# Redesigning an antibody against ribosomal protein uL23

The target is large ribosomal subunit protein uL23: MSSDPRDVLLAPVISEKSYGLLDQNKYTFLVPPESNKTQIKIAVEKVFNVRVLDVNTINRQGKRKRTRRGWGQRKNTKRAIVTVAPGDRIDIFGPPVS

The starting antibody Fv, numbered sequentially along each chain: VH: EVQLVESGGGLIQPGGSLRLSCAASGFEFIGFAMSWVRQAPGKGLEWVSVIYLIGSTKYADSVKGRFTISRDNSKNTLYLQMSSLRAEDTAVYYCARRMFSFLDYWGQGTMVTVSS VL: DIQMTQSPFTLSASVGDRVTITCRASQSERRYTNWYQQKPGKAPKLLIYADNLLDSGVPSRFSGSESGTDFTLTISSLQPEDFATYYCQQNNGNTWTFGQGTKVEIK

Backbone model:
């Protein structure tokens, strides 16, 4: 796995669930399936200059689907929910809604 | 390939209104905060406004109450509605994509001239 | 808000020179510094982010460093394509602040 933060943090994840987590200073990112919590913590701290308290990962196996050639499988995905220390924040998601 | 294309600039009289558009392509627009940055002729860069992923907005003090940033995620388009324009608003206006805490892609800019 | 003061405003240099541009923050609470390059008639282009990480495709002659409230962009051996204006920028959570810019000119 590359140490470049851009290879670890692929995109922010926007959903009703991830939006609700912003009040808890928790931020959700799409990450490579092969990444681990330590790599994700280092990448977030490097890029955003914040202190990360915790990283939770969620693996999603790609669903099988019928194609013209038979069965195919969608790509596996991994999400990370990153908890940031009080006093620090990642502002690209915007301020929390009260 | 990420592309940002601004439009809507032009010559306008003081007190007038103008709406800038920025067409985005080559990336998942809804996943990024977007900013406007301006540059007066021969001068440096000045941040103008941001719209965050959840739709909240912030503005530089120099434009608060006069400018409104908005986005239409179904059209992959960022907007800047400018009103009560002043001579000091004369600038090239850049649309920029926010990646993390920096602006990784910029449009070519659109010129706004406020003059009698 | 943090003010960013760049020095020098204008720098004359020859191809092959080592060039140093300094950006000073008014307070030590900044998070990190980014650097942008702008050529005449063109949009700015990201060069360095998070103090010292090079954007994709940026040559290794560019480097960034930090010491206290001083942030430095260095070009180790200036090339003809490096004559441009350079801007530093910080994000302190609520606002975005650019330095005034440093124009690097051929001497």
């Amino acid at each position: 796995m590359s140490s470049d933060p851009r290879d670890v943090l692929l995109a922010p994840v926007i959903s009703e669930k991830s939006y609700g987590l912003l009040d808890q200073n928790k931020y959700t990112f799409l990450v490579p399936p092969e990444s681990n919590k330590t790599q994700i913590k280092i990448a977030v701290e490097k890029v955003f200059n914040v202190r990360v308290l915790d990283v939770n990962t969620i693996n999603r196996q790609g669903k099988r689907k019928r194609t013209r050639r038979g069965w195919g499988q969608r790509k596996n995905t991994k999400r990370a929910i990153v908890t940031v220390a009080p006093g620090d924040r990642i502002d690209i998601f915007g301020p929390p809604v009260s | 390939e990420v592309q940002l294309v601004e439009s809507g600039g032009g010559l306008i009289q003081p007190g007038g209104s103008l709406r800038l558009s920025c067409a985005a392509s080559g990336f998942e627009f809804i996943g990024f905060a977007m900013s406007w940055v301006r540059q007066a002729p021969g001068k440096g860069l000045e941040w103008v406004s941001v719209i965050y992923l959840i739709g909240s907005t912030k503005y530089a003090d120099s434009v608060k109450g006069r400018f409104t940033i908005s986005r239409d995620n179904s059209k992959n388009t960022l907007y800047l509605q400018m009103s009560s324009l002043r001579a000091e608003d004369t600038a090239v206006y850049y649309c920029a994509r926010r990646m993390f805490s920096f602006l990784d892609y910029w449009g070519q800019g659109t010129m706004v001239t406020v003059s009698s | 808000d943090i003010q960013m003061t760049q020095s020098p405003f204008t720098l004359s240099a020859s191809v092959g020179d080592r060039v140093t541009i300094t950006c000073r923050a008014s307070q030590s609470e900044r998070r990190y510094t980014n650097w942008y390059q702008q050529k005449p008639g063109k949009a700015p282009k990201l060069l360095i982010y998070a103090d010292n990480l090079l954007d994709s495709g940026v040559p290794s002659r560019f480097s960034g460093s930090e010491s206290g409230t001083d942030f430095t962009l260095t070009i180790s051996s200036l090339q003809p394509e490096d004559f441009a204006t350079y801007y530093c920028q910080q994000n302190n959570g609520n606002t975005w602040t650019f330095g005034q810019g440093t124009k690097v000119e051929i001497k």

All structures and binding effects here are computed predictions, not measurements.

## 1. What does VH Tyr52 to Trp do?

The change enlarges an aromatic residue in CDR-H2. The starting design, our first baseline, has no reliable pose from which to read contacts.

Prediction: Trp ranks worse and is dropped. Its pose is also uncertain, so no structural explanation is available.

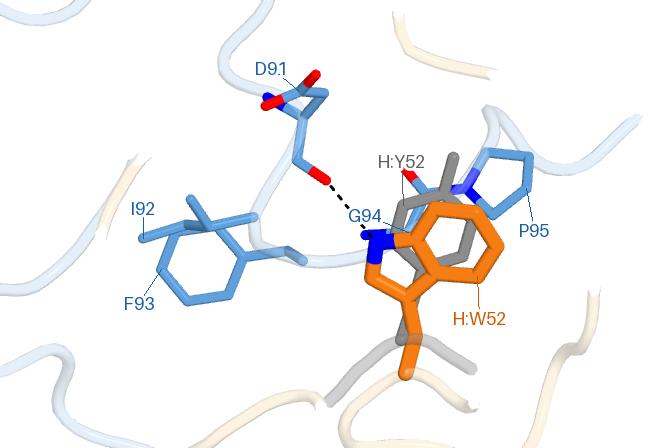
VH Tyr52 to Trp, with the old side chain gray, the new one orange and target Asp91 through Pro95 blue. In every panel, a dashed line is a polar contact in that particular model; the discussion ignores those that don't recur across predictions.

## 2. How does VL Tyr32 to Arg fare?

This CDR-L1 ring, whose contacts are likewise unknown, becomes a flexible, positive side chain.

Prediction: The calculation strongly favors Arg, making this the new baseline. A credible pose emerges, with VL Arg32 hydrogen bonding to the backbone of target Glu45 and Lys46 and resting against Lys46 and Asn49. Reaching the carbonyls at this helix end probably outweighs repulsion from Lys46.

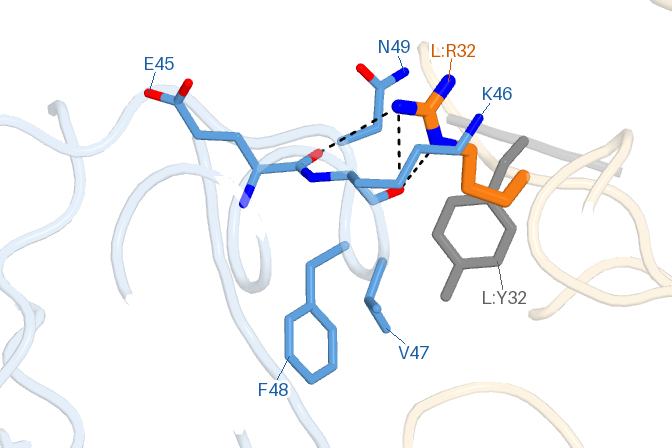
VL Tyr32 to Arg, with target Glu45 through Asn49.

## 3. What about VH Leu53 to Val with VH Phe100 to Ile?

Leu53 in CDR-H2 lies against target Pro12, Ile14 and Phe93. Phe100 in CDR-H3 contacts target Arg6, Leu9, Val47 and Phe48.

Prediction: The pair is very damaging, leaving no reliable pose, and is discarded. Smaller, beta-branched residues may underfill these largely hydrophobic patches, though either change could be responsible.

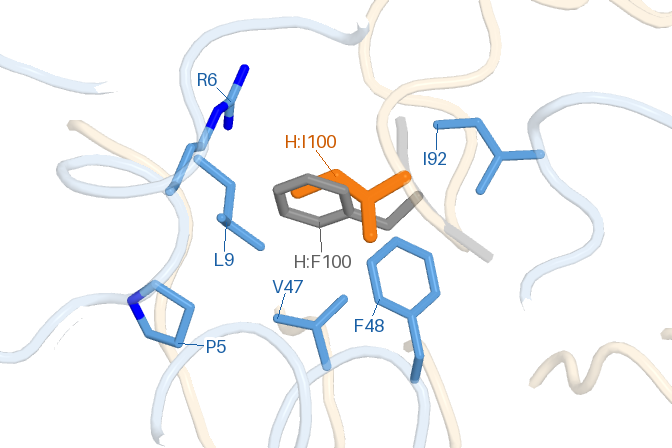
VH Phe100 to Ile, with target Arg6, Leu9, Val47 and Phe48.

## 4. What follows from VH Ser56 to Val and VL Ala50 to Asp?

Ser56 in CDR-H2 meets target Pro95, while Ala50 in CDR-L2 grazes target Lys46.

Prediction: This design ranks far worse, so the baseline stays. Asp might have paired with the lysine, but the pose becomes uncertain, and such light original contacts do not explain why.

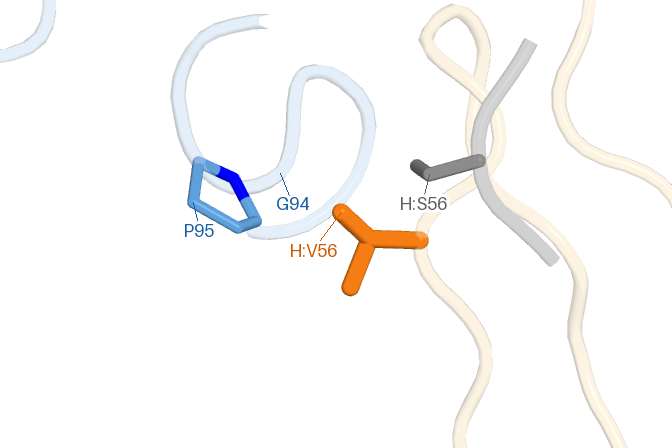
VH Ser56 to Val, with target Gly94 and Pro95.

## 5. How do VH Phe102 to Val and VL Ala50 to Met compare?

Phe102 in CDR-H3 just brushes target Arg6, and Ala50 sits at the edge of target Lys46.

Prediction: The effect is strongly negative, no convincing pose remains, and neither change is kept. VL position 50 may have little room, but both of its replacements come with a second change.

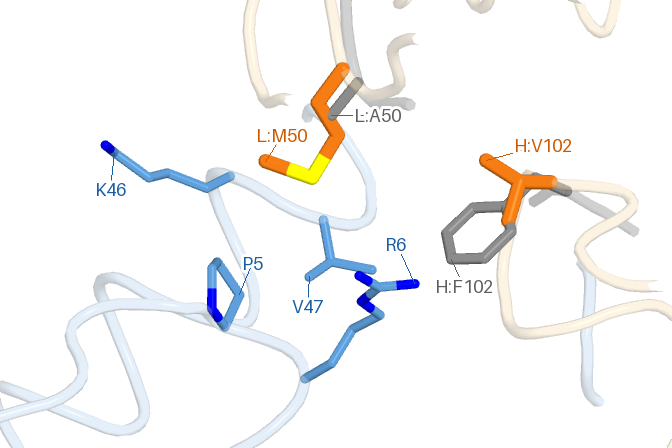
VL Ala50 to Met and VH Phe102 to Val, with target Pro5, Arg6, Lys46 and Val47.

## 6. What happens with VL Arg32 to Asp?

This reverses the charge of the residue that bonds to the backbone of target Glu45 and Lys46, close to the lysine's positive side chain.

Prediction: Asp is heavily disfavored, and Arg stays. The model no longer settles on a pose. A carboxylate cannot donate hydrogen bonds and would repel backbone carbonyls, which likely matters more than complementing Lys46.

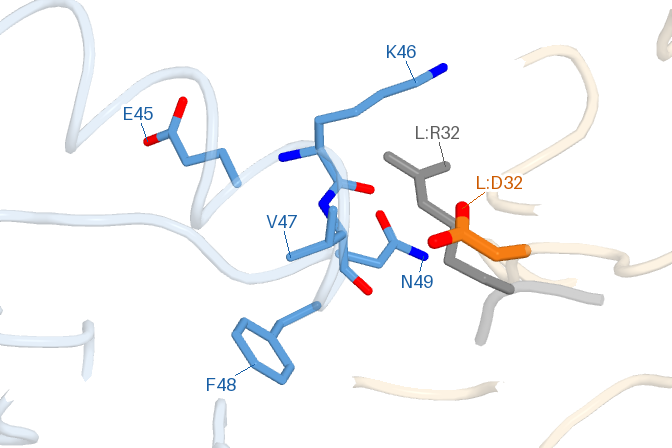
VL Arg32 to Asp, with target Glu45 through Asn49.

## 7. What is the effect of VL Arg30 to Leu?

Arg30 in CDR-L1 forms a salt bridge with target Asp88, lies near target Arg51, and bonds through its backbone to target Asn49.

Prediction: Leu is tolerated without a gain, so Arg remains. The backbone bond survives, and losing an attraction and a repulsion together may roughly cancel.

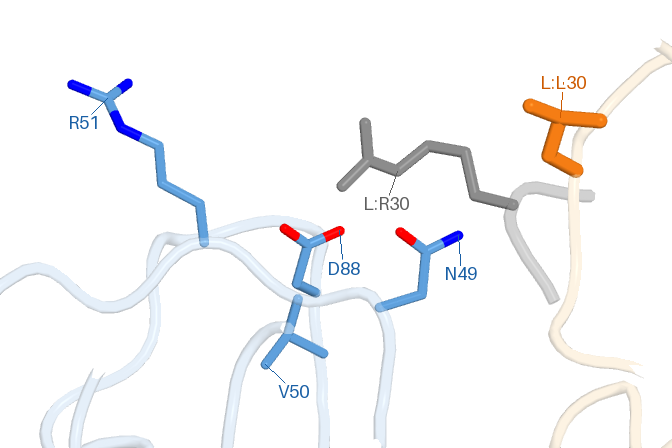
VL Arg30 to Leu, with target Asn49, Arg51 and Asp88.

## 8. What about VH Ser56 to Tyr with VH Phe100 to Met?

Ser56 touches target Pro95, and Phe100 covers target Arg6, Leu9, Val47 and Phe48.

Prediction: The pair is expected to reduce affinity and is set aside. VH Tyr56 adds target Tyr19, but VH Met100 gives up Arg6. Nearby, VH Tyr52 loses target Pro95, and VH Ile54 loses target Phe93 and Gly94. These losses plausibly outweigh the gain, though neither change is isolated.

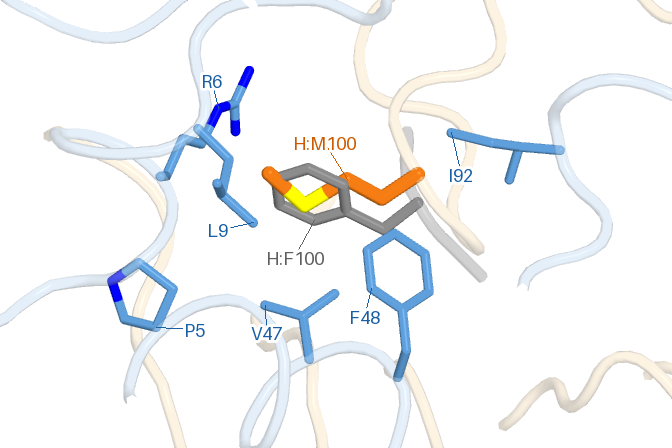
VH Phe100 to Met, with target Arg6, Leu9, Val47 and Phe48.

## 9. What does VH Phe102 to Tyr do?

This adds a hydroxyl to the ring that skims target Arg6.

Prediction: The ranking is essentially unchanged, and Phe stays. Tyr makes the same glancing contact, while VH Phe100 picks up target Phe29 and Ile92. The hydroxyl seems to find no partner on the target.

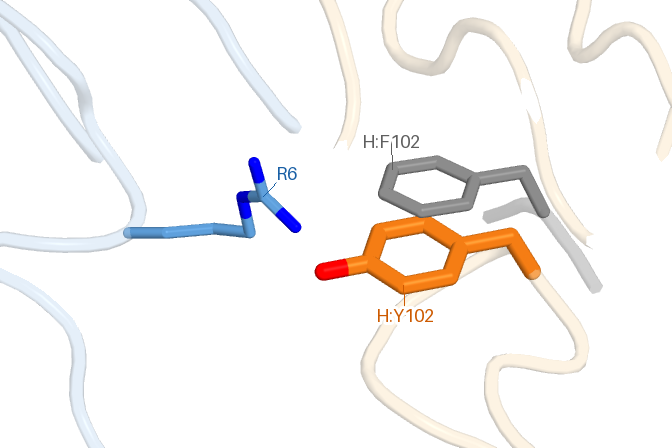
VH Phe102 to Tyr, with target Arg6.

## 10. How does VL Tyr49 to Asn fare?

Tyr49 is a framework residue that hydrogen bonds to target Asp4 and leans on target Arg6.

Prediction: Asn is severely damaging and is rejected. With no dependable pose, we can only infer that it is too short to reach Asp4 and lacks a ring to support Arg6.

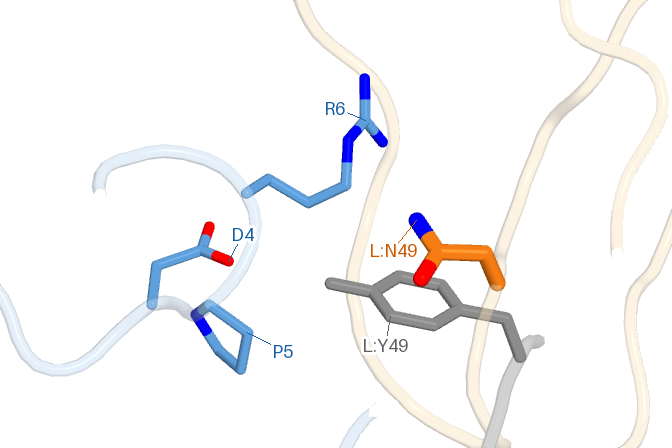
VL Tyr49 to Asn, with target Asp4, Pro5 and Arg6.

## 11. What follows from VL Arg31 to Leu and VL Arg32 to Asn?

In CDR-L1, Arg31 only grazes target Asn49. Arg32 contacts target Lys46 and Asn49 and bonds to the backbone of Glu45 and Lys46.

Prediction: The calculation favors the pair, which enters the baseline. VL Leu31 bonds through its backbone to target Asn49, and VL Asn32 and VH Ser101 both bond to the backbone of target Val47. VL Ala50 closes on target Lys46, and VL Asn94 bonds to target Arg89. Keeping a donor while shedding positive charge near Lys46 may help, but the credit cannot be divided.

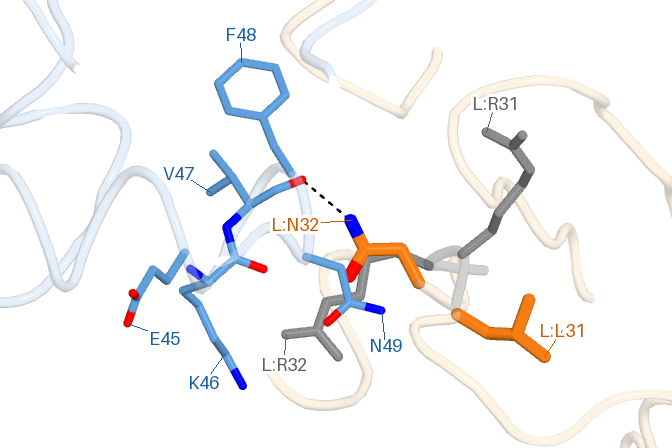
VL Arg31 to Leu and Arg32 to Asn, with target Glu45 through Asn49.

## 12. What does VH Tyr52 to Trp do in this baseline?

Tyr52 now lies along the target stretch from Asp91 to Pro95.

Prediction: The effect is negative, so Tyr stays. Trp bonds to the backbone of target Asp91, but neighboring VH Leu53 loses its packing on target Pro12 and Ile92 and its backbone bond to Ile92. The larger ring probably displaces CDR-H2.

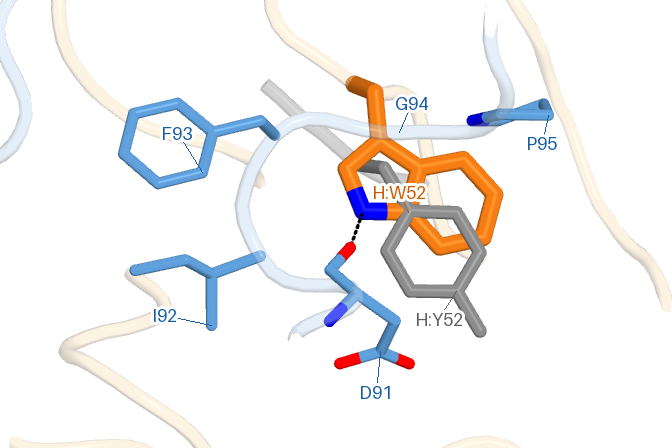
VH Tyr52 to Trp, with target Asp91 through Pro95.

## 13. What if VH Tyr52 to Trp joins VH Phe102 to Trp?

Tyr52 spans target Asp91 to Pro95, whereas Phe102 has only a light contact with target Arg6.

Prediction: The design ranks worse and is dropped. VH Trp102 packs against target Arg6 and Val47, and VH Phe100 gains Pro12 and Phe29. However, VH Trp52 covers only Phe93 to Pro95, and VH Leu53 and Ile54 lose their backbone bonds to target Ile92 and Phe93. Trp52, disfavored alone, is the likelier cause.

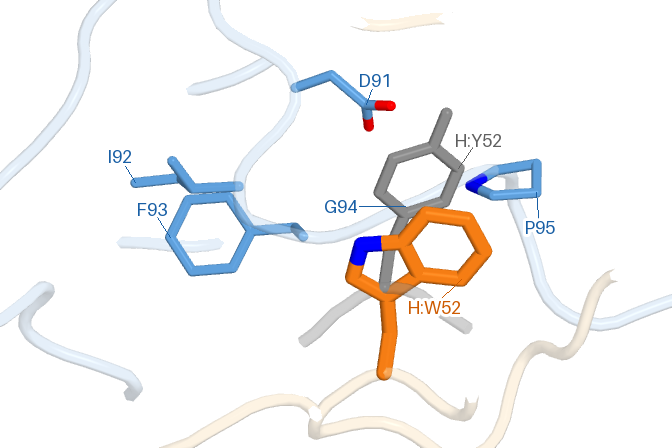
VH Tyr52 to Trp, with target Asp91 through Pro95.

## 14. What happens with VL Leu54 to Asp?

Leu54 in CDR-L2 makes marginal contact with target Arg6.

Prediction: Asp is strongly disfavored and yields no trustworthy pose, so Leu remains. The contacts do not explain this; perhaps Leu supports the shape of its own loop.

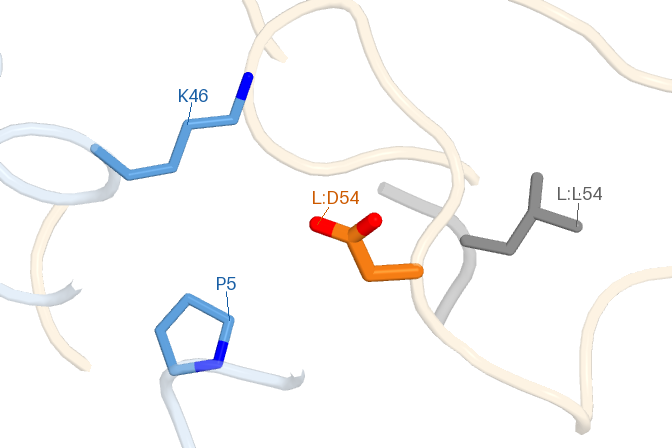
VL Leu54 to Asp, overlaid on the baseline pose with target Pro5 and Lys46.

## 15. What is the effect of VH Phe100 to Trp?

This enlarges the ring resting on target Arg6, Leu9, Val47 and Phe48.

Prediction: Trp is tolerated but brings no advantage, and Phe stays. It adds target Leu10, Ala11, Pro12 and Phe29 while losing Arg6, and VL Asn94 loses its bond to target Arg89. The patch apparently has room, but gains and losses may balance.

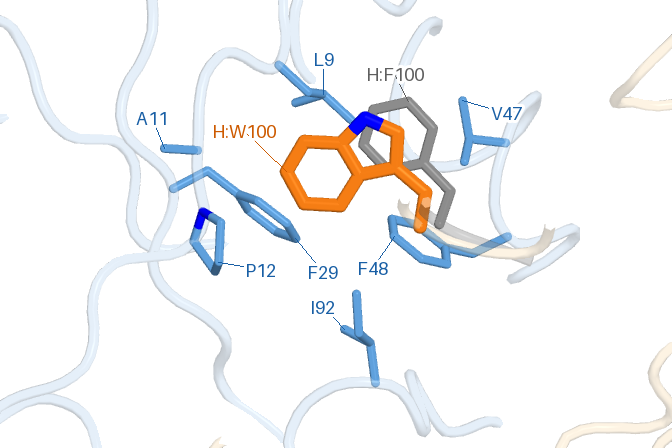
VH Phe100 to Trp, with target Leu9, Ala11, Pro12, Phe29, Val47 and Phe48.

## 16. How does VH Ile54 to Phe fare?

Ile54 in CDR-H2 contacts target Tyr19, Phe93 and Gly94 and shares a backbone hydrogen bond with Phe93.

Prediction: Phe is expected to enhance affinity and is kept. It contacts target Ile14, Tyr19, Leu22 and Phe93, and VH Asp104 gains a salt bridge with target Arg6. Filling this hydrophobic patch likely outweighs losing the backbone bond and the VL Asn94 bond to target Arg89.

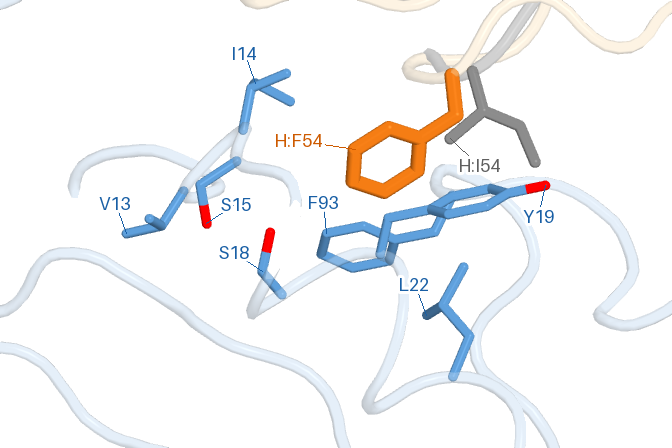
VH Ile54 to Phe, with target Ile14, Tyr19, Leu22 and Phe93.

## What the predictions favor

The best design carries VH Phe54, VL Leu31 and VL Asn32. It ranks far better than the start, with a moderately confident modelled interface.

Its sequence: VH: EVQLVESGGGLIQPGGSLRLSCAASGFEFIGFAMSWVRQAPGKGLEWVSVIYLFGSTKYADSVKGRFTISRDNSKNTLYLQMSSLRAEDTAVYYCARRMFSFLDYWGQGTMVTVSS VL: DIQMTQSPFTLSASVGDRVTITCRASQSERLNTNWYQQKPGKAPKLLIYADNLLDSGVPSRFSGSESGTDFTLTISSLQPEDFATYYCQQNNGNTWTFGQGTKVEIK

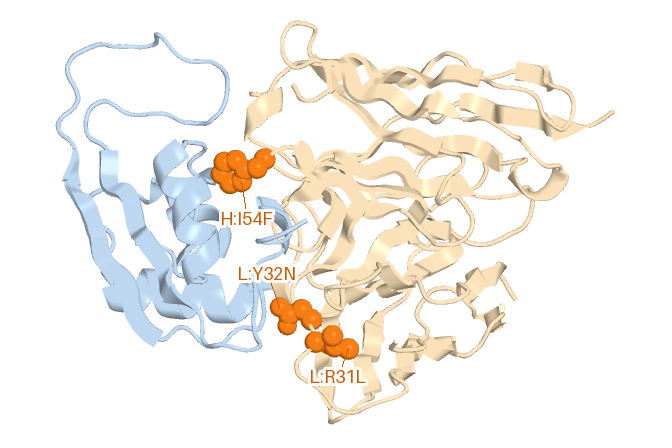
The final complex, with the target pale blue, the antibody pale orange and the changed side chains as orange spheres.

The predictions favor hydrophobic coverage of two target patches. VH Leu53 and Phe54 cover Pro12, Ile14, Tyr19, Leu22 and Phe93, with VH Tyr52 alongside at Asp91, Ile92 and Gly94. A large aromatic at VH 100, Phe or Trp, suits Leu9, Val47 and Phe48.

Polar contacts complete the modelled interface. The target helix end at Lys46 and Val47 favors a well-placed hydrogen bond donor at VL 32, such as Asn or Arg, joined by VH Ser101. VL Tyr49 holds target Asp4 and Arg6, while VH Asp104 and VL Asp55 pair with Arg6 and VH Arg98 with target Asp91. VL 30 also accepts Leu, and VH 102 accepts Tyr.

The calculations argue against Trp at VH 52, Asn at VL 49, and Asp at VL 32 or 54, even with positive target residues nearby. Shrinking VH 53 and 100 or enlarging VL 50 also looks risky, though that evidence comes only from paired changes.